Substitutions in an antibody Fv designed against a DUF3081 domain-containing protein

The target was a DUF3081 domain-containing protein from Alteromonadales.

Target sequence (residues cited without a prefix): MKNEIDIHRALKVFNKVTQYGEKRALEDGHHGHDYWLCGISAQTDHDGYTITLADAQVSLTVFFHNKYQFDYPTNDALDNFLRRFSDVENYQAA

Starting Fv (heavy chain H: and light chain L:, each numbered sequentially): VH: EVQLVESGAEVKKPGSSVKVSCKASGDIFRLYIISWVRQAPGQGLEWMGGILLIYGTTNYAQKFQGRVTITADESTSTAYMELSSLRSEDTAVYYCARVPTLALYLLDDDSSAVVWGQGTTVTVSS VL: QSALTQPASVSGSLGQSVTISCTGSSSFIEESIYFSWYQQHPGKAPNLMIYDSNRASGVSNRFSGSKSGNTASLTISGLQAEDEADYYCSSAARGGRLVFGGGTKLTVL

Backbone model:
Amino acid sequence: MKNEIDIHRALKVFNKVTQYGEKRALEDGHHGHDYWLCGISAQTDHDGYTITLADAQVSLTVFFHNKYQFDYPTNDALDNFLRRFSDVENYQAA
Amino acid sequence: EVQLVESGAEVKKPGSSVKVSCKASGDIFRLYIISWVRQAPGQGLEWMGGILLIYGTTNYAQKFQGRVTITADESTSTAYMELSSLRSEDTAVYYCARVPTLALYLLDDDSSAVVWGQGTTVTVSS
Amino acid sequence: QSALTQPASVSGSLGQSVTISCTGSSSFIEESIYFSWYQQHPGKAPNLMIYDSNRASGVSNRFSGSKSGNTASLTISGLQAEDEADYYCSSAARGGRLVFGGGTKLTVL
């Protein structure tokens, strides 16, 4: 399935977004922020135990015990998300 | 490589407060928790609380709730622990520790290891 | 009454092996993210030796960790004089909470 992913790859992308990405205020009355790089946003739950990587249509949540869940409307949306993943992986701070 | 450098030793009177700093000499990655752990003379290690840097969210041990305040300043890569209403039994070495969250732990590399400061001796005496 | 129970002391002769145990309740173990072992010499900060089954960077292969059921174990082989120290097991839990066993004093005879 295209929604299978290497957890280590996802975590490396997450680390890169939070290290090099833009700190953005969350909309819709949320307090706090996320980080954004190459079209991928990164955030955690309140104590840092689950992480979420998302674009406009797709979210990937990584849970305790090496579990994850994709939420996406179409395979094309998932393909775009995975391309943005690669963009983050190739990002070089200048 | 990350190093945590704590502020110098302090001698305090009962009833006062102490604020210990913990400065990272490398990059403090925002998915870390800076925890504070103390050790009274001849005793074991006791967790006091911690702060999740990405959100500034704190979690305190019940024993210290109401007396401890943990903060961080991203611009200086420094975390702080303030303990109020000091008593003689608060005499201890106070350590800061950089603790990986689940996301960093799952990487299974140097980022998943706990890093400790050198300790700050606080003596509470009249 | 720590959630993690260690013996207060262990001893072994130069060149022998010792094992230090650390036991928690099953519910506590299920809520833990990972287990660690620390070595502490007098006047020094704790030094990370083992996290889960991994040796920390720079730690001798004489140190090994294992876990079976509710018990984590630290084994030190080929005992040397510098191994005489206090050893703590620890569990990391949500919210950055660190839980420590009471510590074990290792004496090298």

All structures and binding changes described here were computed predictions, not experimental observations.

The first mutant, L:R94E in CDR-L3, was predicted to be a poorer binder than the starting design, which remained the incumbent. The arginine had formed salt bridges with target D45 and D47 and rested against Y49. The mutant could not be placed reliably on the target, so its contacts were unknown, but repulsion between glutamate and this acidic loop was a plausible cause.

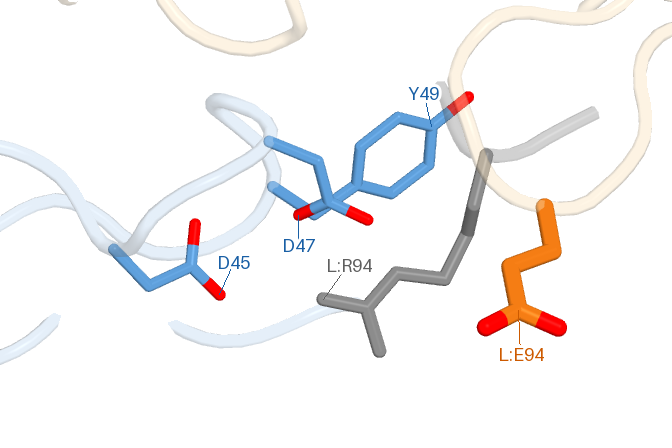
L:R94E laid onto the earlier design's pose, with the old side chain in gray, the new one in orange and target D45, D47 and Y49 in blue. Here and below, any dashes link polar atoms that lie close in one sampled model; the discussion ignores those that don't recur across predictions.

The predicted affinity of L:R94G came out about even with the incumbent, which was retained. The salt bridges disappeared, as did contacts elsewhere, including that of L:I33 with target F64. New backbone hydrogen bonds, from L:G94 and L:E31 to target Y49 and from L:G95 to D47, may have compensated. Avoiding a negative charge here seemed to matter more than keeping a positive one.

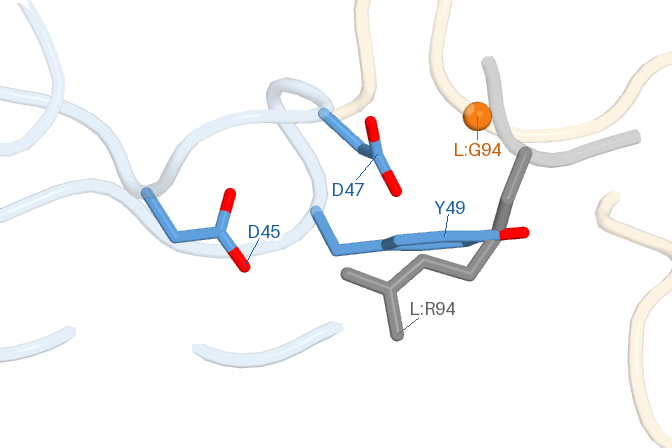
L:R94G with target D45, D47 and Y49.

In the model, H:L104K in CDR-H3 appeared to boost binding greatly, and this mutant became the incumbent. Leucine had only grazed N15 on the target helix, whereas lysine lay against it and formed a hydrogen bond, probably a better match for the polar amide. Nearby, the H:A103 backbone also bonded to N15 and H:L102 reached target F63, although the H:L106 backbone lost its bond to target H8.

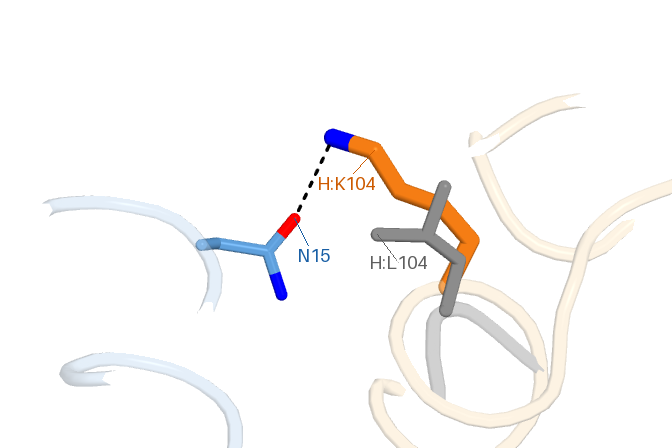
H:L104K with target N15.

Relative to the incumbent, H:L106G in CDR-H3 made the Fv a better predicted binder and was carried forward. Leucine had leaned on target L11, while glycine only brushed H8 and L11. However, H:L102 gained contacts with target T50, I51 and V62, suggesting that a smaller, more flexible residue let the loop seat more closely elsewhere.

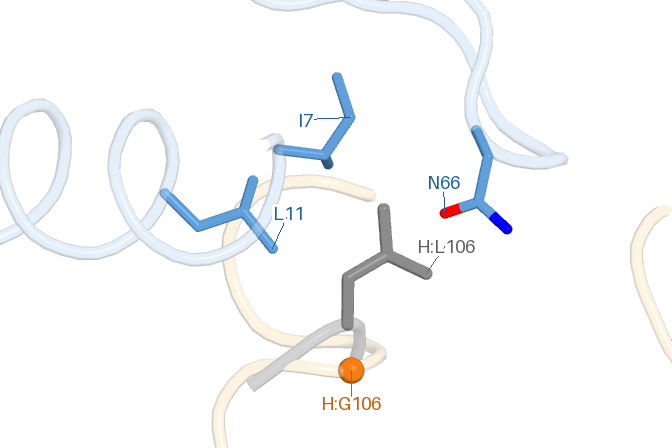
H:L106G with target I7, L11 and N66.

The computed affinity of H:Y55R in CDR-H2 came out roughly level with the incumbent, and tyrosine was kept. Arginine preserved the hydrogen bond to the target T44 backbone but lost the ring's packing against H33 and T44. The retained bond, with new contacts from H:I33 to target Y49 and from H:I54 to T18, may have been enough to offset that loss.

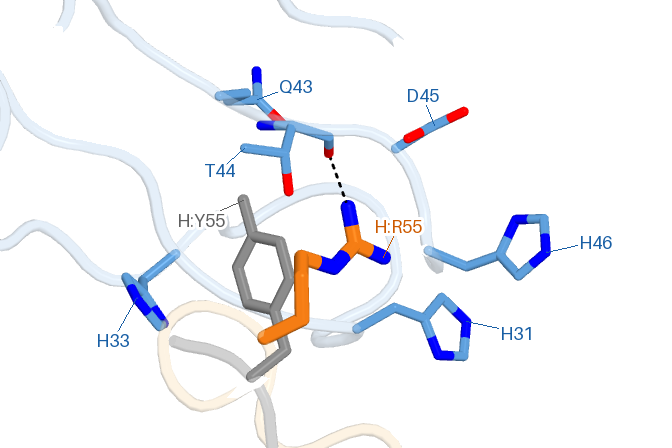
H:Y55R with target H31, H33, Q43, T44, D45 and H46.

H:L107T in CDR-H3 appeared to compromise modelled binding and was set aside. Leucine had touched target L11 and K12, with its backbone hydrogen-bonded to H8. Threonine kept only the L11 contact, probably because this shorter, more polar side chain covered less of the helix face.

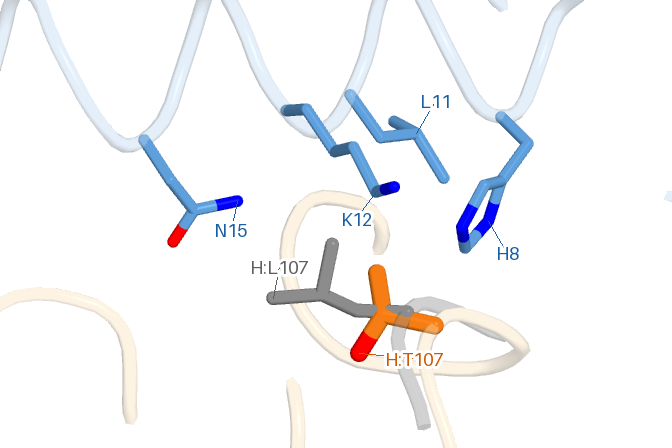
H:L107T with target H8, L11, K12 and N15.

H:A103W in CDR-H3 made the Fv a far poorer predicted binder than the incumbent and was dropped. Alanine had sat against target F14 with a backbone hydrogen bond to N15. Tryptophan contacted F14, T44 and I51, but the N15 bond was lost, along with the backbone bond between H:L102 and target G48. The bulky ring probably pushed the loop out of position.

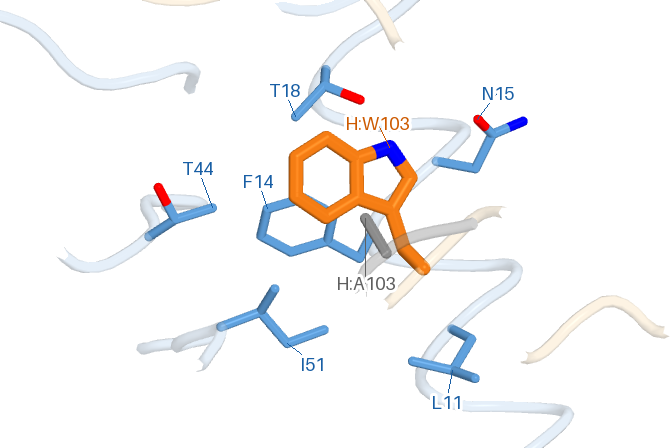
H:A103W with target L11, F14, N15, T18, T44 and I51.

The predicted affinity of L:G96L in CDR-L3 came out ahead, making this mutant the incumbent. Glycine had made no lasting target contact, whereas leucine lay against target D47 and hydrogen-bonded to it through the backbone. H:L52 also gained contact with target H46, although L:R94 left Y49. Fuller coverage of the acidic loop, without added negative charge, may explain the gain.

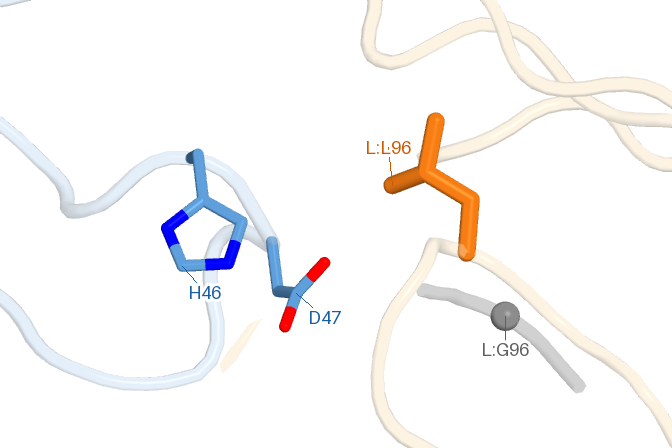
L:G96L with target H46 and D47.

In the predictions, H:K104T appeared to compromise binding severely, so lysine stayed. Lysine had both touched and hydrogen-bonded to target N15, while threonine made no persistent target contact. Although threonine can form hydrogen bonds, it was probably too short to reach the amide.

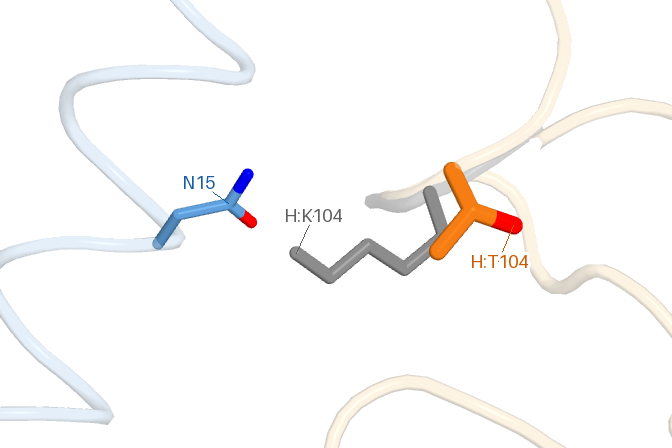
H:K104T with target N15.

Relative to the incumbent, H:K104Y gave a far poorer predicted binder and was not kept. Tyrosine lost the interactions with target N15 and found no stable replacement, while H:R30 and H:L31 in CDR-H1 lost packing contacts. Alongside the leucine and threonine results, this suggested that the position needed lysine's combination of reach, flexibility and a polar tip.

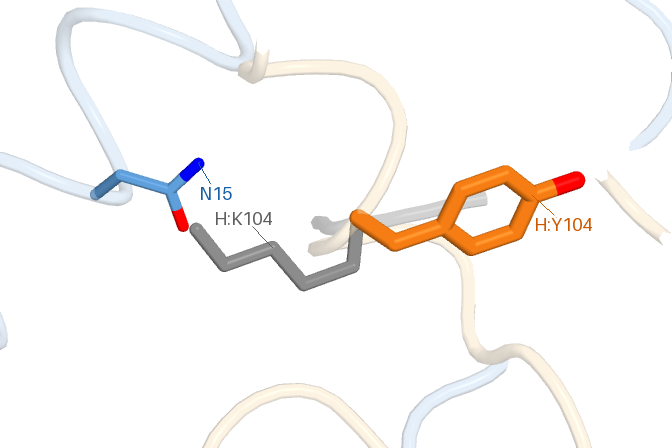
H:K104Y with target N15.

The modelled affinity of H:L102V in CDR-H3 came out behind, leaving the incumbent in place. Leucine had nestled among target Y49, I51, V62, F63 and F64, with a backbone-to-backbone hydrogen bond to G48. Valine kept most of this arrangement but exchanged V62 for T50. Its shorter side chain probably filled the hydrophobic site less deeply.

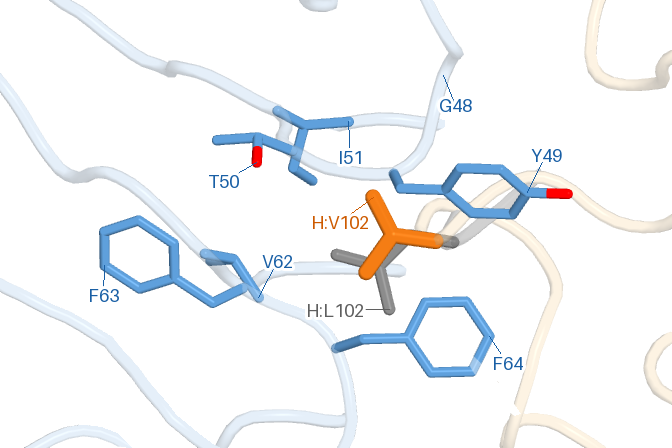
H:L102V with target G48, Y49, T50, I51, V62, F63 and F64.

H:A103D appeared to weaken predicted binding greatly and was discarded. Aspartate gave up alanine's contact with target F14 and its backbone bond to N15, and instead hydrogen-bonded to N66. The cost of burying a carboxylate beside a nonpolar surface may have driven this rearrangement.

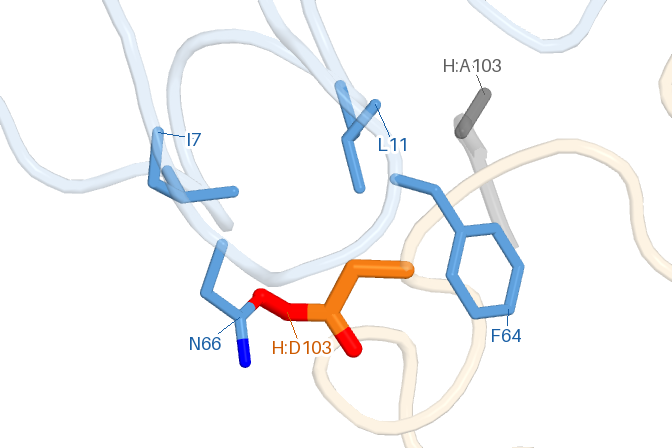
H:A103D, with the earlier binder laid onto the new pose, beside target I7, L11, F64 and N66.

L:I33N in CDR-L1 made the Fv a poorer predicted binder than the incumbent, so isoleucine was retained. Isoleucine had spanned target Y49 and F64, whereas asparagine touched only F64. L:Y34 also lost F64, and the L:S32 backbone replaced L:D52 as a hydrogen-bond partner of target H65. A polar amide probably suited this aromatic patch less well than a hydrocarbon side chain.

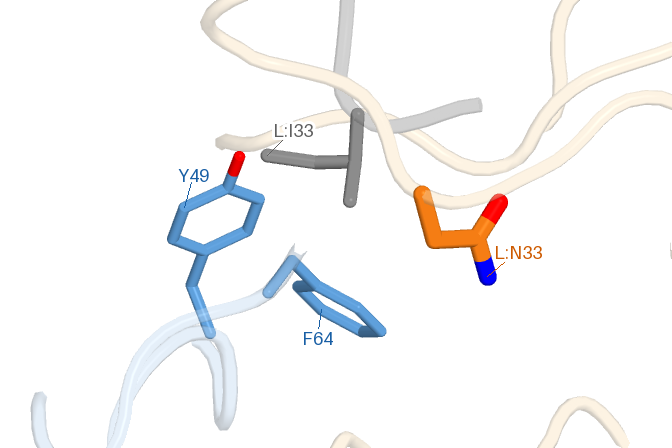
L:I33N with target Y49 and F64.

The computed affinity of H:A103I came out far behind, and the incumbent stood. Isoleucine kept target F14 and added L11 and I51, but lost the backbone hydrogen bond to N15. Tryptophan and aspartate had lost the same bond, suggesting that alanine's small size allowed a close approach for which extra nonpolar contact could not compensate.

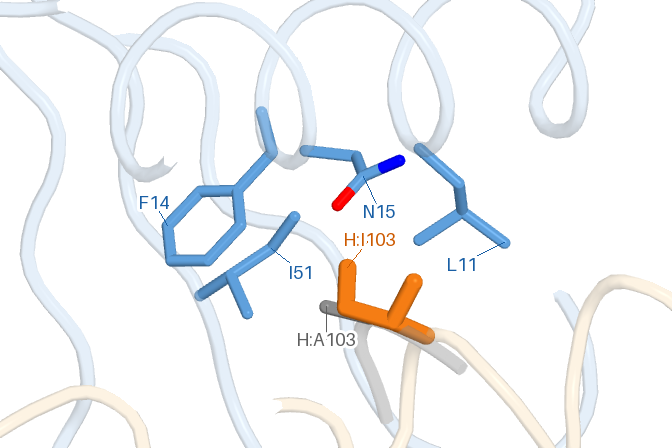
H:A103I with target L11, F14, N15 and I51.

In the model, H:G106A appeared to compromise binding severely and was not adopted. Glycine had only skimmed target H8 and L11, while alanine formed a backbone hydrogen bond to H8. Elsewhere contacts shifted, with H:R30 losing target Y35 and H:L31 losing F14. The local contacts did not explain the size of the drop. Since glycine outperformed both leucine and alanine, the loop may have needed a conformation that a side chain hindered.

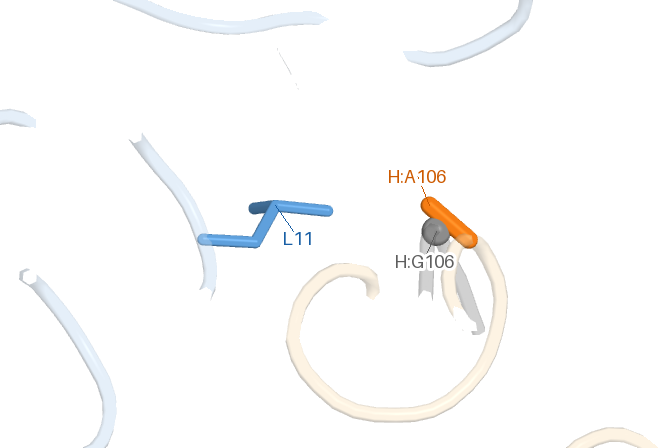
H:G106A with target L11.

The best design overall carried H:L104K, H:L106G and L:G96L. It was predicted to bind far better than the starting Fv, and its interface was modelled with confidence.

Final Fv: VH: EVQLVESGAEVKKPGSSVKVSCKASGDIFRLYIISWVRQAPGQGLEWMGGILLIYGTTNYAQKFQGRVTITADESTSTAYMELSSLRSEDTAVYYCARVPTLAKYGLDDDSSAVVWGQGTTVTVSS VL: QSALTQPASVSGSLGQSVTISCTGSSSFIEESIYFSWYQQHPGKAPNLMIYDSNRASGVSNRFSGSKSGNTASLTISGLQAEDEADYYCSSAARGLRLVFGGGTKLTVL

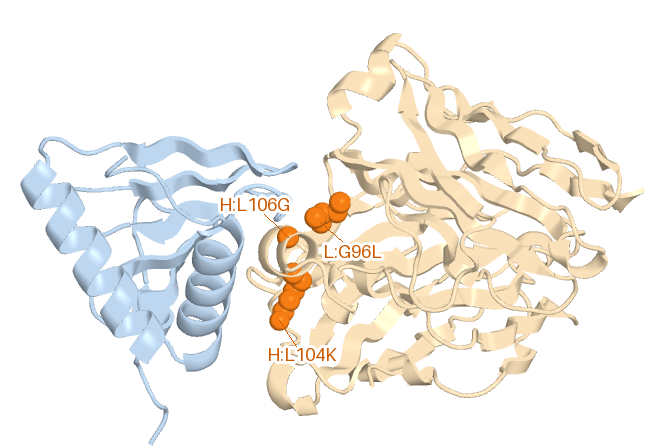
The final complex, with the target in pale blue, the binder in pale orange and the side chains that differ from the start as orange spheres.

Overall, the predictions favored a CDR-H3 fitted closely between the target helix and the hydrophobic surface around Y49, I51 and F64. This meant leucine at H:102 to fill that site, a small alanine at H:103 against target F14, a long, flexible lysine at H:104 to bond with N15, glycine at H:106, and leucine at H:107 against L11. On the light chain, they favored a nonpolar isoleucine at L:33 across the aromatic patch and leucine at L:96 against target D47. H:R30, H:L31, H:L52 and H:I54 extended the interface but were not varied.

The predictions tolerated arginine at H:55, which kept the bond to target T44, and glycine at L:94. They disfavored negative charge at L:94 or H:103, added bulk at H:103, shorter side chains at H:102 or H:107, and a polar amide at L:33. Leucine, threonine or tyrosine at H:104 carried a large predicted cost, as did even a methyl side chain at H:106.